Target, a ChrR-like cupin domain-containing protein from bacteria: MADQPFVVNTNTMPWEFIPIPFLNDALPVKTCLQDPDTGMMIWKLRYPAGFRTVEHWHNCAHGMYVLEGHLVTSEGEFGPGSFVWFPEGSVMFHGARSDNDVLMLFITNKPFDIHFTAEEGMPV

Starting antibody Fv: VH: EVQLVQSGAEVKKPGESLKISCKGSGYIFNRYSIGWVRQMPGKGLEWMGIIDLVFNFIRYSPSFQGQVTISADKSITTAYLQWSSLKASDTAMYYCARYSFLLNSGSDHWGQGTLVTVSS VL: DIVMTQTPLSSPVTLGQPASISCRSSQSLVNRYGLTLFYWLQQRPGQPPRLLIYEVSNRASGVPDRFSGSGAGTDFTLKISRVEAEDVGVYYCMQRAQFPYTFGGGTKVEIK

Predicted starting complex, target first:
């Protein structure tokens, strides 16, 4: 967490790209907060149309607040203004509909990781 | 200061096992991936594989699939490269590299290398 | 696998003169977001490799501005505007567009 209050305007920030190596792909992000003490992260995150993870779980709880488009999850599909929270260890997937990107805030309470449930999570 | 410190040089005989290490410090270990690179004496760089500590997956170059095992212990911030049965052709310098967290940034770091000599 | 082909294999240069190294990939290195996942590494004698250039043309921290990268798609160039003694070593191109990541064969820069 920052030592002092701060403000970012994500509309003026450049996109950064987190690799998704098992798909030879990447996800666009803009970092709002990265707390070195707790590992809490807040990203503005974009899933491109048709993106979908396989079934997975995390050693952190995480949530998503939908800004634009529809977030597709194992719990349903959710439009702008929706907030979805997954407790630590929840098994889920997330993605976007085939026809539209989804833009969201992605929030973790602890360092982010991903563990896949099938064949040690390694899709072919 | 980001550091990748590799285990010391090894002199081994064919058929012996070996596990070499790459200890990361000065950064959040489980937010990055660690790649392994072989350089045979007088030769270029060969990418062996990667362990991704965010996505918890391992990928090998086809040339090394089944020849080595890549692993990590997050509790001691250490990645490993392991052979069950060394061959003389495994004589080489082995580097670990921590790749940038983001595709569009240039914060790669490399370990100092571990020389492995396999001779009868 | 994406094949990375470097030329020349050896580049002897006079101190203070320019050097130019080429690398060609067997397929485009551009991802769906327009990033070109192409890199240059430097390996000085007896040292580990280090990152010089990321994403075609961006210098890594601490890399002098006499190093510049350019290119698009499948054809890439590293230039050293004025070669210094410390620039001796082997230069490798690398792609990270898809697994397995691959290196070029290397170009040795040496003072003649």
């Amino acid at each position: 967490m920052a030592d002092q209050p701060f403000v970012v305007n994500t509309n003026t920030m450049p996109w950064e790209f987190i690799p998704i190596p098992f798909l030879n792909d990447a996800l666009p992000v803009k970092t709002c907060l990265q707390d070195p003490d707790t590992g809490m992260m807040i990203w503005k995150l974009r899933y491109p149309a048709g993106f979908r993870t396989v079934e997975h779980w995390h050693n952190c709880a995480h949530g998503m607040y939908v800004l634009e488009g529809h977030l597709v999850t194992s719990e349903g599909e959710f439009g702008p203004g929706s907030f979805v929270w997954f407790p630590e260890g929840s098994v889920m997937f997330h993605g976007a509909r085939s026809d539209n990107d989804v833009l969201m805030l992605f929030i973790t309470n602890k360092p982010f990781d991903i563990h896949f449930t099938a064949e040690e999570g390694m899709p072919v | 200061e980001v550091q990748l410190v590799q285990s010391g040089a090894e002199v081994k005989k064919p058929g012996e096992s070996l596990k070499i290490s790459c200890k990361g410090s000065g950064y959040i270990f489980n937010r990055y991936s660690i790649g392994w690179v072989r350089q045979m004496p007088g030769k270029g760089l060969e990418w062996m594989g990667i362990i991704d500590l965010v996505f918890n997956f391992i990928r090998y170059s086809p040339s090394f699939q089944g020849q080595v095992t890549i692993s990590a212990d997050k509790s001691i911030t250490t990645a490993y490269l392991q052979w069950s049965s060394l061959k003389a052709s495994d004589t080489a310098m082995y580097y670990c590299a921590r790749y940038s967290f983001l595709l569009n940034s240039g914060s790669d770091h490399w370990g100092q290398g571990t020389l492995v000599t396999v001779s009868s | 696998d994406i094949v990375m082909t470097q030329t020349p294999l050896s580049s002897p240069v006079t101190l203070g003169q320019p050097a130019s190294i080429s690398c060609r990939s067997s397929q485009s290195l551009v991802n769906r977001y327009g990033l070109t996942l192409f890199y240059w590494l430097q390996q000085r004698p007896g040292q580990p490799p280090r990152l010089l250039i990321y994403e075609v043309s961006n210098r890594a921290s601490g890399v002098p501005d006499r190093f510049s990268g350019s290119g698009a798609g499948t054809d890439f160039t590293l230039k050293i505007s004025r070669v210094e003694a410390e620039d001796v070593g082997v230069y490798y191109c690398m792609q990270r567009a898809q697994f397995p990541y691959t290196f070029g064969g290397g170009t040795k820069v040496e003072i003649k």

The site centred on the target's strand residues E16 to P28, with a short helical turn at P21 and F22, and on a loop around F112 to H115. The antibody's CDR-H3 ran alongside F17, CDR-H2 reached both the turn and the loop, and CDR-L1 covered F17 and the stretch from D25 to P28. HC and LC mark heavy- and light-chain residues, numbered sequentially along each chain; unmarked residues are the target's. All structures and binding outcomes here came from computational prediction, not measurement.

The first mutant, HC F57W + LC R32V, was predicted to weaken binding greatly. HC F57 had rested on P21, while LC R32 had formed a salt bridge with D25 and leaned on P48. The mutant could not be placed reliably. Losing the charge pair or crowding the turn with an indole might each have been responsible.

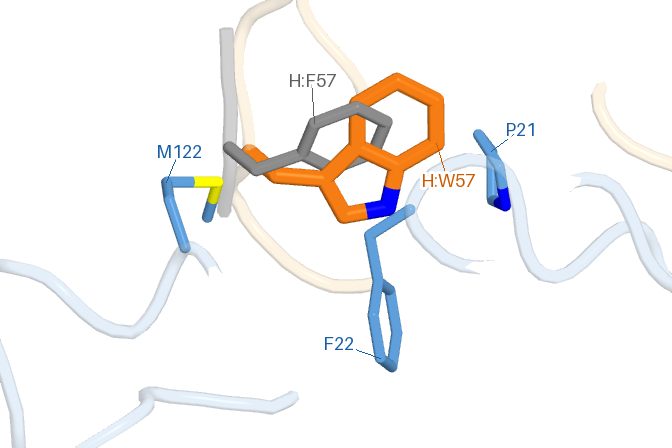
HC F57W overlaid on the earlier pose near P21, F22 and M122, with the old side chain gray, the new one orange and target residues blue. Only one of the repeated predictions is pictured each time, with dashes for its possible hydrogen bonds; the text goes by what most predictions agree on, which may be fewer bonds.

LC Y33T alone made the antibody far less likely to bind, by the model. The tyrosine had lain against F17, A26 and P28 and hydrogen-bonded to the A26 backbone. No trustworthy pose emerged, but threonine was probably too short to cover that surface or reach the backbone.

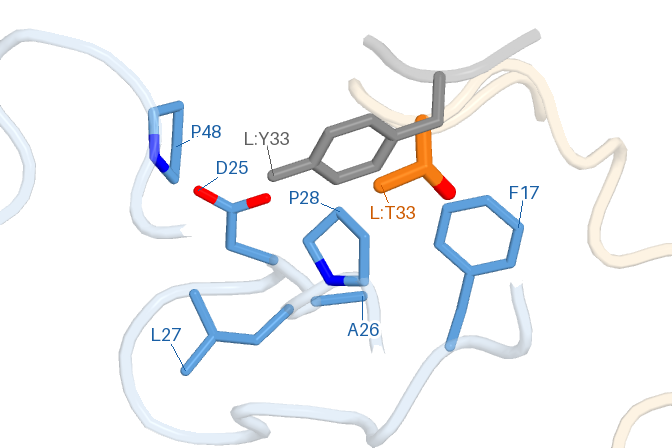
LC Y33T overlaid on the earlier pose, beside F17, A26, P28 and P48.

For HC R31L + HC D52A + HC L103V, the predicted effect was about neutral. HC L31 gave up the arginine's hydrogen bond to the G39 backbone, kept Q34, and added M41 and F112. HC A52 lost a glancing contact with P21, and HC V103 held F17 and P19 but not A26. The pose shifted, bringing HC I28 onto the target while costing other contacts, including the HC N56 hydrogen bond to H115. Gains and losses apparently cancelled, and the starting design remained the running best.

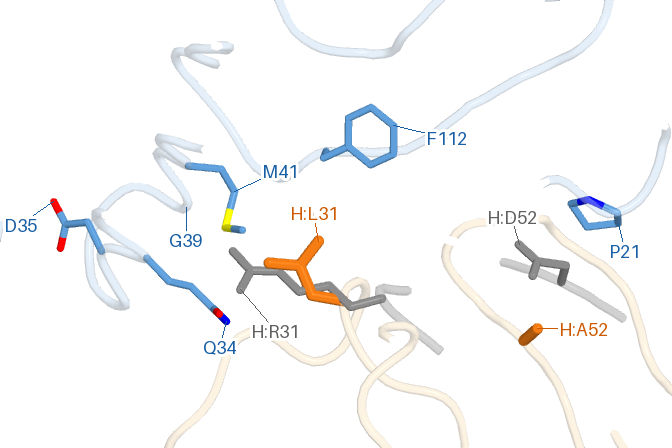
HC R31L + HC D52A, with P21, Q34, G39, M41 and F112.

HC L102F was predicted to strengthen binding and became the running best. Leucine had touched E16 and I18; phenylalanine kept both and also reached F17 and V29. The broader ring likely buried more of this largely hydrophobic strand surface.

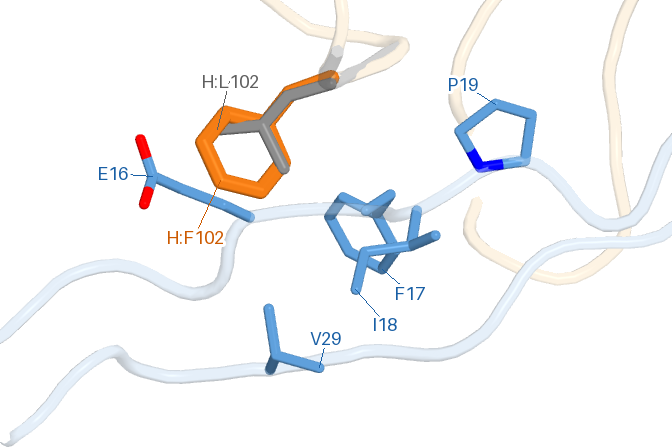
HC L102F among E16, F17, I18 and V29.

On that background, HC F101R + HC F102N had a positive predicted effect, and both edits were carried forward. HC F101 had sat against I18, whereas the arginine only grazed F17, I18 and P19. HC N102 stayed against E16 and hydrogen-bonded to the F17 backbone, as HC N104 lost its own bond there. An amide suits an exposed strand edge, but these contacts did not fully explain a gain made with less packing, and neither edit could be credited alone.

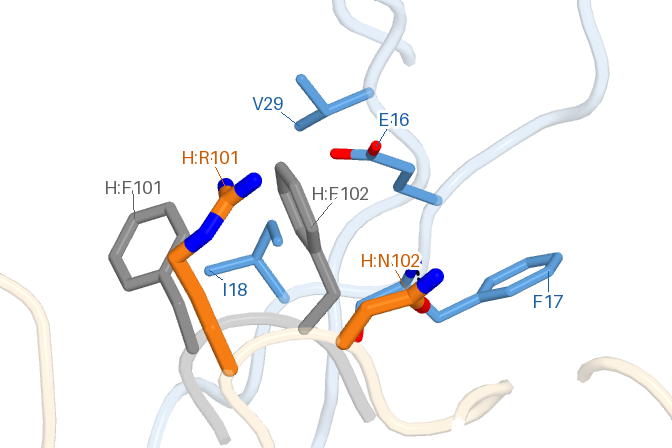
HC F101R + HC F102N, with E16, F17, I18 and V29.

HC F55Y + HC I58T + LC F99L left predicted binding essentially unchanged and was not kept. HC Y55 met I20, P21, F22 and I114 just as phenylalanine had, and LC L99 preserved the P21 contact and the backbone hydrogen bond to N24. HC T58 let go of P123, a loss perhaps offset by HC L103 settling on A26 and LC Q98 on N24.

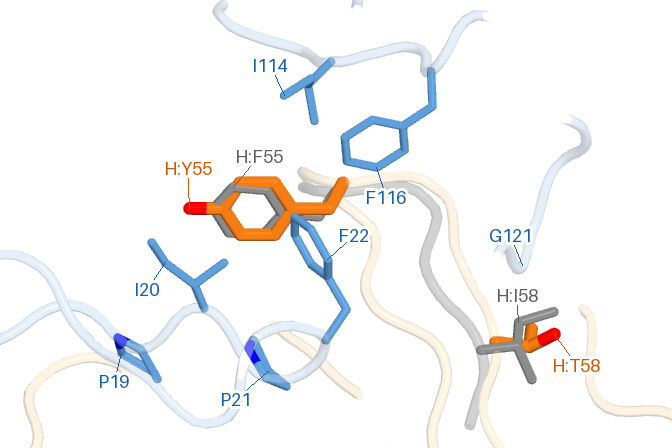
HC F55Y + HC I58T near I20, P21, F22 and I114.

By the model, HC R101F + LC R32H + LC F99Q was much less likely to bind. No dependable complex was obtained. HC R101 had made only light contact, so suspicion fell more on the light chain: a mostly neutral histidine would replace the D25 salt bridge poorly, and glutamine would put a polar group against P21.

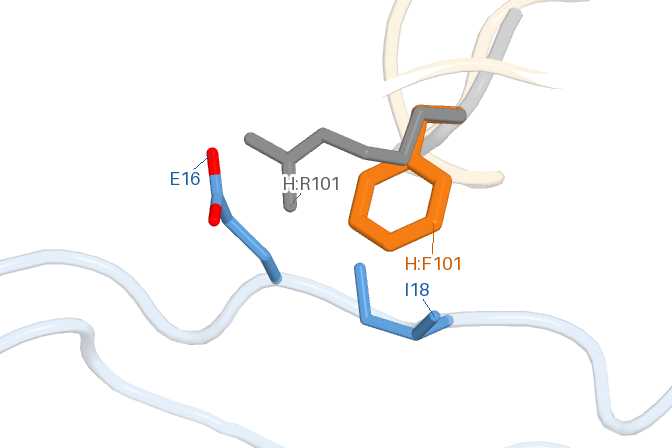
HC R101F beside E16 and I18.

The predicted effect of HC D52L + LC R32Y + LC L35V was strongly negative. In the running best, HC D52 lay against P21, LC R32 paired with D25, and LC L35 touched F17. The mutant's placement was uncertain, but tyrosine could not supply the positive charge, and valine may have fallen short of F17.

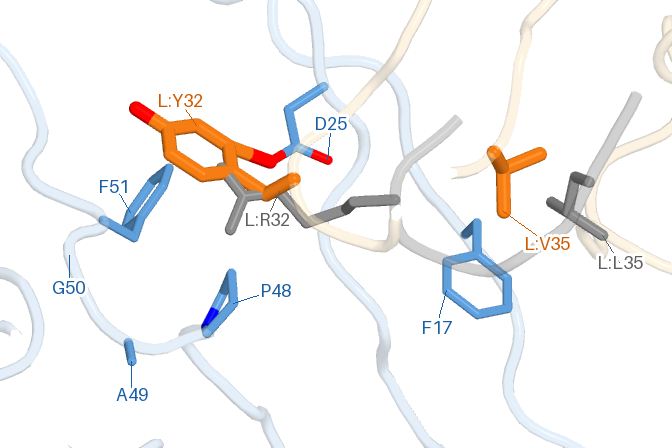
LC R32Y + LC L35V, with F17, D25 and P48.

HC F55Y + HC R101P was predicted to weaken binding sharply. HC Y55 kept P21 and I114 but traded I20 and F22 for F112, and HC N56 lost its hydrogen bond to the I114 backbone. HC P101 skimmed the same residues as the arginine. Since the tyrosine had been tolerated in other company, proline was the likelier cause, perhaps by constraining the CDR-H3 backbone.

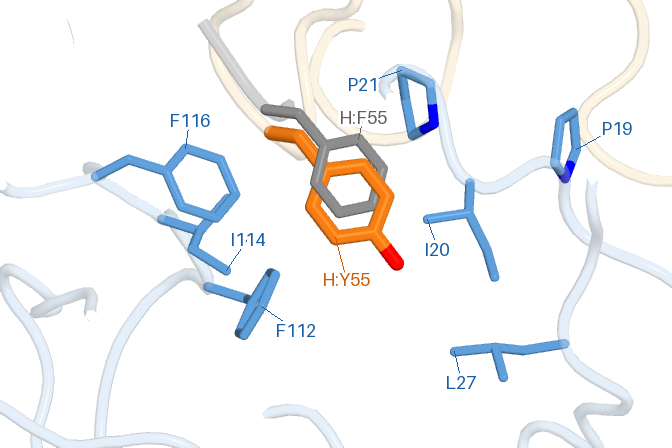
HC F55Y among I20, P21, F112 and I114.

With HC D52E + HC L103Q + LC F99R, binding became far less likely, by the model. HC L103 had covered F17 and P19 while pairing backbone to backbone with F17, and HC D52 and LC F99 had both contacted P21. There was no reliable structure to inspect, but long polar or charged side chains plausibly suited these nonpolar surfaces badly.

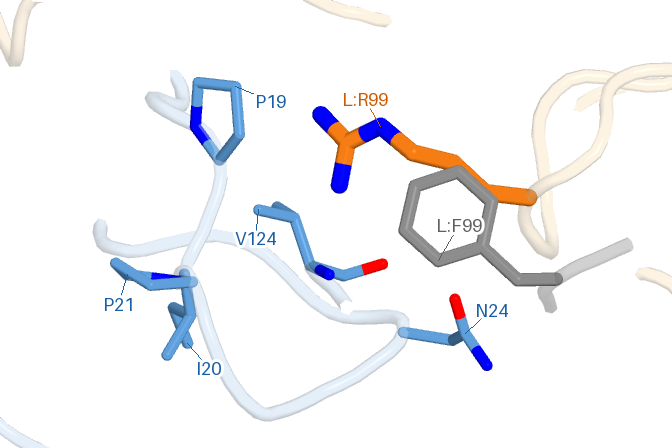
LC F99R near P19, I20, P21 and N24.

The single edit HC N102H had a large negative predicted effect. Asparagine had contacted E16 and bonded to the F17 backbone, and the mutant gave no convincing pose. Bulk alone was a poor explanation, because phenylalanine had done well here without that bond, although next to HC F101. Next to HC R101, the loop may have depended on a hydrogen-bond geometry that histidine could not reproduce.

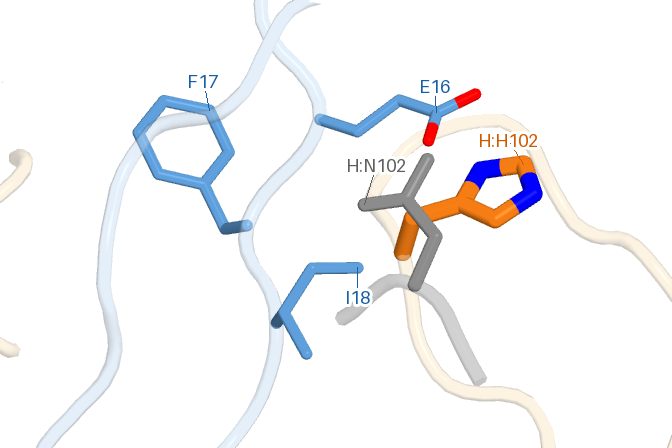
HC N102H overlaid on the earlier pose, with E16, F17 and I18.

HC V54K + HC F57E + LC F99H was predicted to weaken binding severely. HC V54 had touched F112 and made a main-chain hydrogen bond with I114, HC F57 had covered P21 and F22, and LC F99 had met P21 and N24. The new arrangement could not be established, but bringing charges onto such hydrophobic patches would probably carry a heavy desolvation cost.

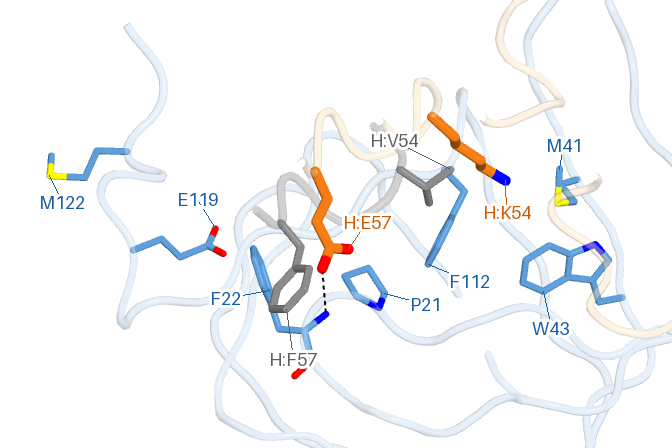
HC V54K + HC F57E, with P21, F22, W43 and F112.

HC V54F + LC A97L + LC F99L was more likely to bind, by the model, and became the running best. HC F54 lost the valine's main-chain bond with I114 but reached W43 as well as F112, forming an aromatic cluster. LC L97 brushed N24, where alanine had made no stable contact, and LC L99 retained the phenylalanine's contacts. Elsewhere, HC F55 moved from P21 and F22 to I18, HC D52 eased off P21, HC R59 formed a salt bridge with E119, and LC Q98 met N24. The cluster and the salt bridge were plausible contributors, though no edit was isolated.

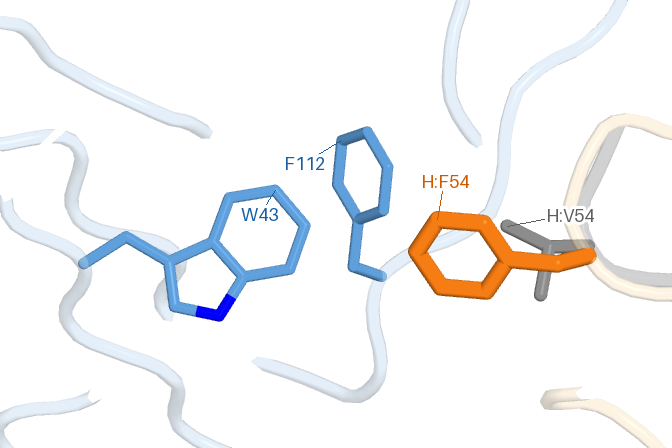
HC V54F beside W43 and F112.

For HC I50Y + HC D52A + HC R59N, the predicted effect was heavily negative. HC Y50 pressed on P21, which isoleucine had only grazed, and HC F55 regained that proline. However, HC A52 lost its faint P21 contact and HC N59 no longer engaged E119. Because HC D52A had appeared earlier in a neutral mutant, the lost salt bridge or the tyrosine's bulk seemed the likelier cause.

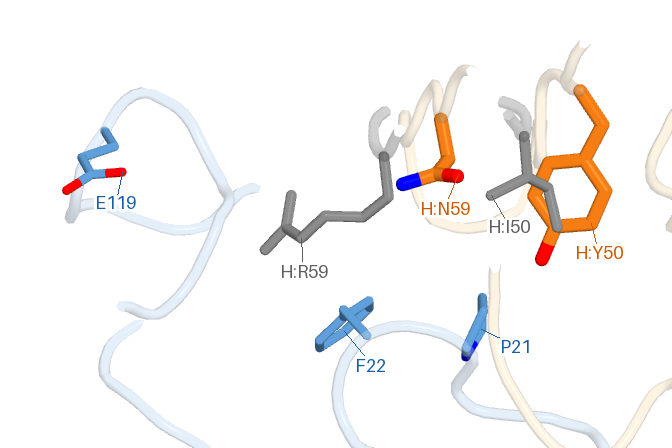
HC I50Y + HC R59N, with P21, F22 and E119.

The best design overall carried HC V54F + HC F101R + HC L102N + LC A97L + LC F99L. It was predicted to bind far better than the start, with a confidently modelled interface.

Its sequence: VH: EVQLVQSGAEVKKPGESLKISCKGSGYIFNRYSIGWVRQMPGKGLEWMGIIDLFFNFIRYSPSFQGQVTISADKSITTAYLQWSSLKASDTAMYYCARYSRNLNSGSDHWGQGTLVTVSS VL: DIVMTQTPLSSPVTLGQPASISCRSSQSLVNRYGLTLFYWLQQRPGQPPRLLIYEVSNRASGVPDRFSGSGAGTDFTLKISRVEAEDVGVYYCMQRLQLPYTFGGGTKVEIK

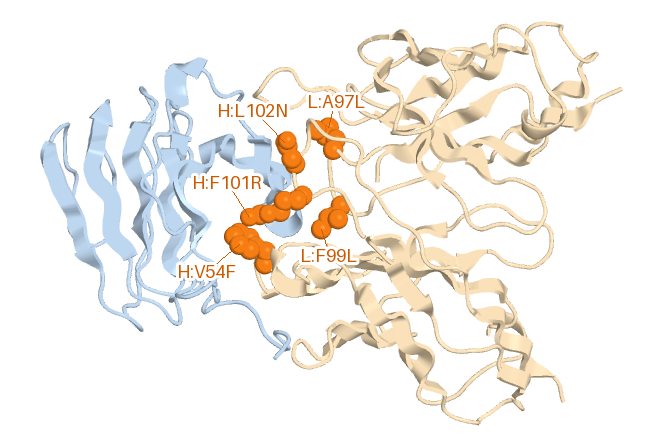
The whole final complex, with the target pale blue, the antibody pale orange and side chains that differ from the start as orange spheres.

The predictions favored a binder that satisfied the target's exposed backbone and covered the hydrophobic side chains around it. Along the F17 strand, that meant an amide at HC 102, paired with arginine at HC 101, and an aliphatic residue at HC 103. The tyrosine at LC 33 covered F17 and P28 and bonded to the A26 backbone, while HC N56 bonded to that of I114. The preferred design had aromatic rings at HC 54 against W43 and F112, at HC 55 against I18, I20 and I114, and at HC 57 over P21 and F22, with leucine or phenylalanine suiting LC 99. Arginines at LC 32 and HC 59 matched D25 and E119.

The clearest things to avoid, each tested alone, were threonine at LC 33 and histidine in place of HC N102. Combined edits also argued, less directly, against removing either salt bridge, placing proline at HC 101, or putting polar or charged side chains at HC 54, HC 57, HC 103 or LC 99.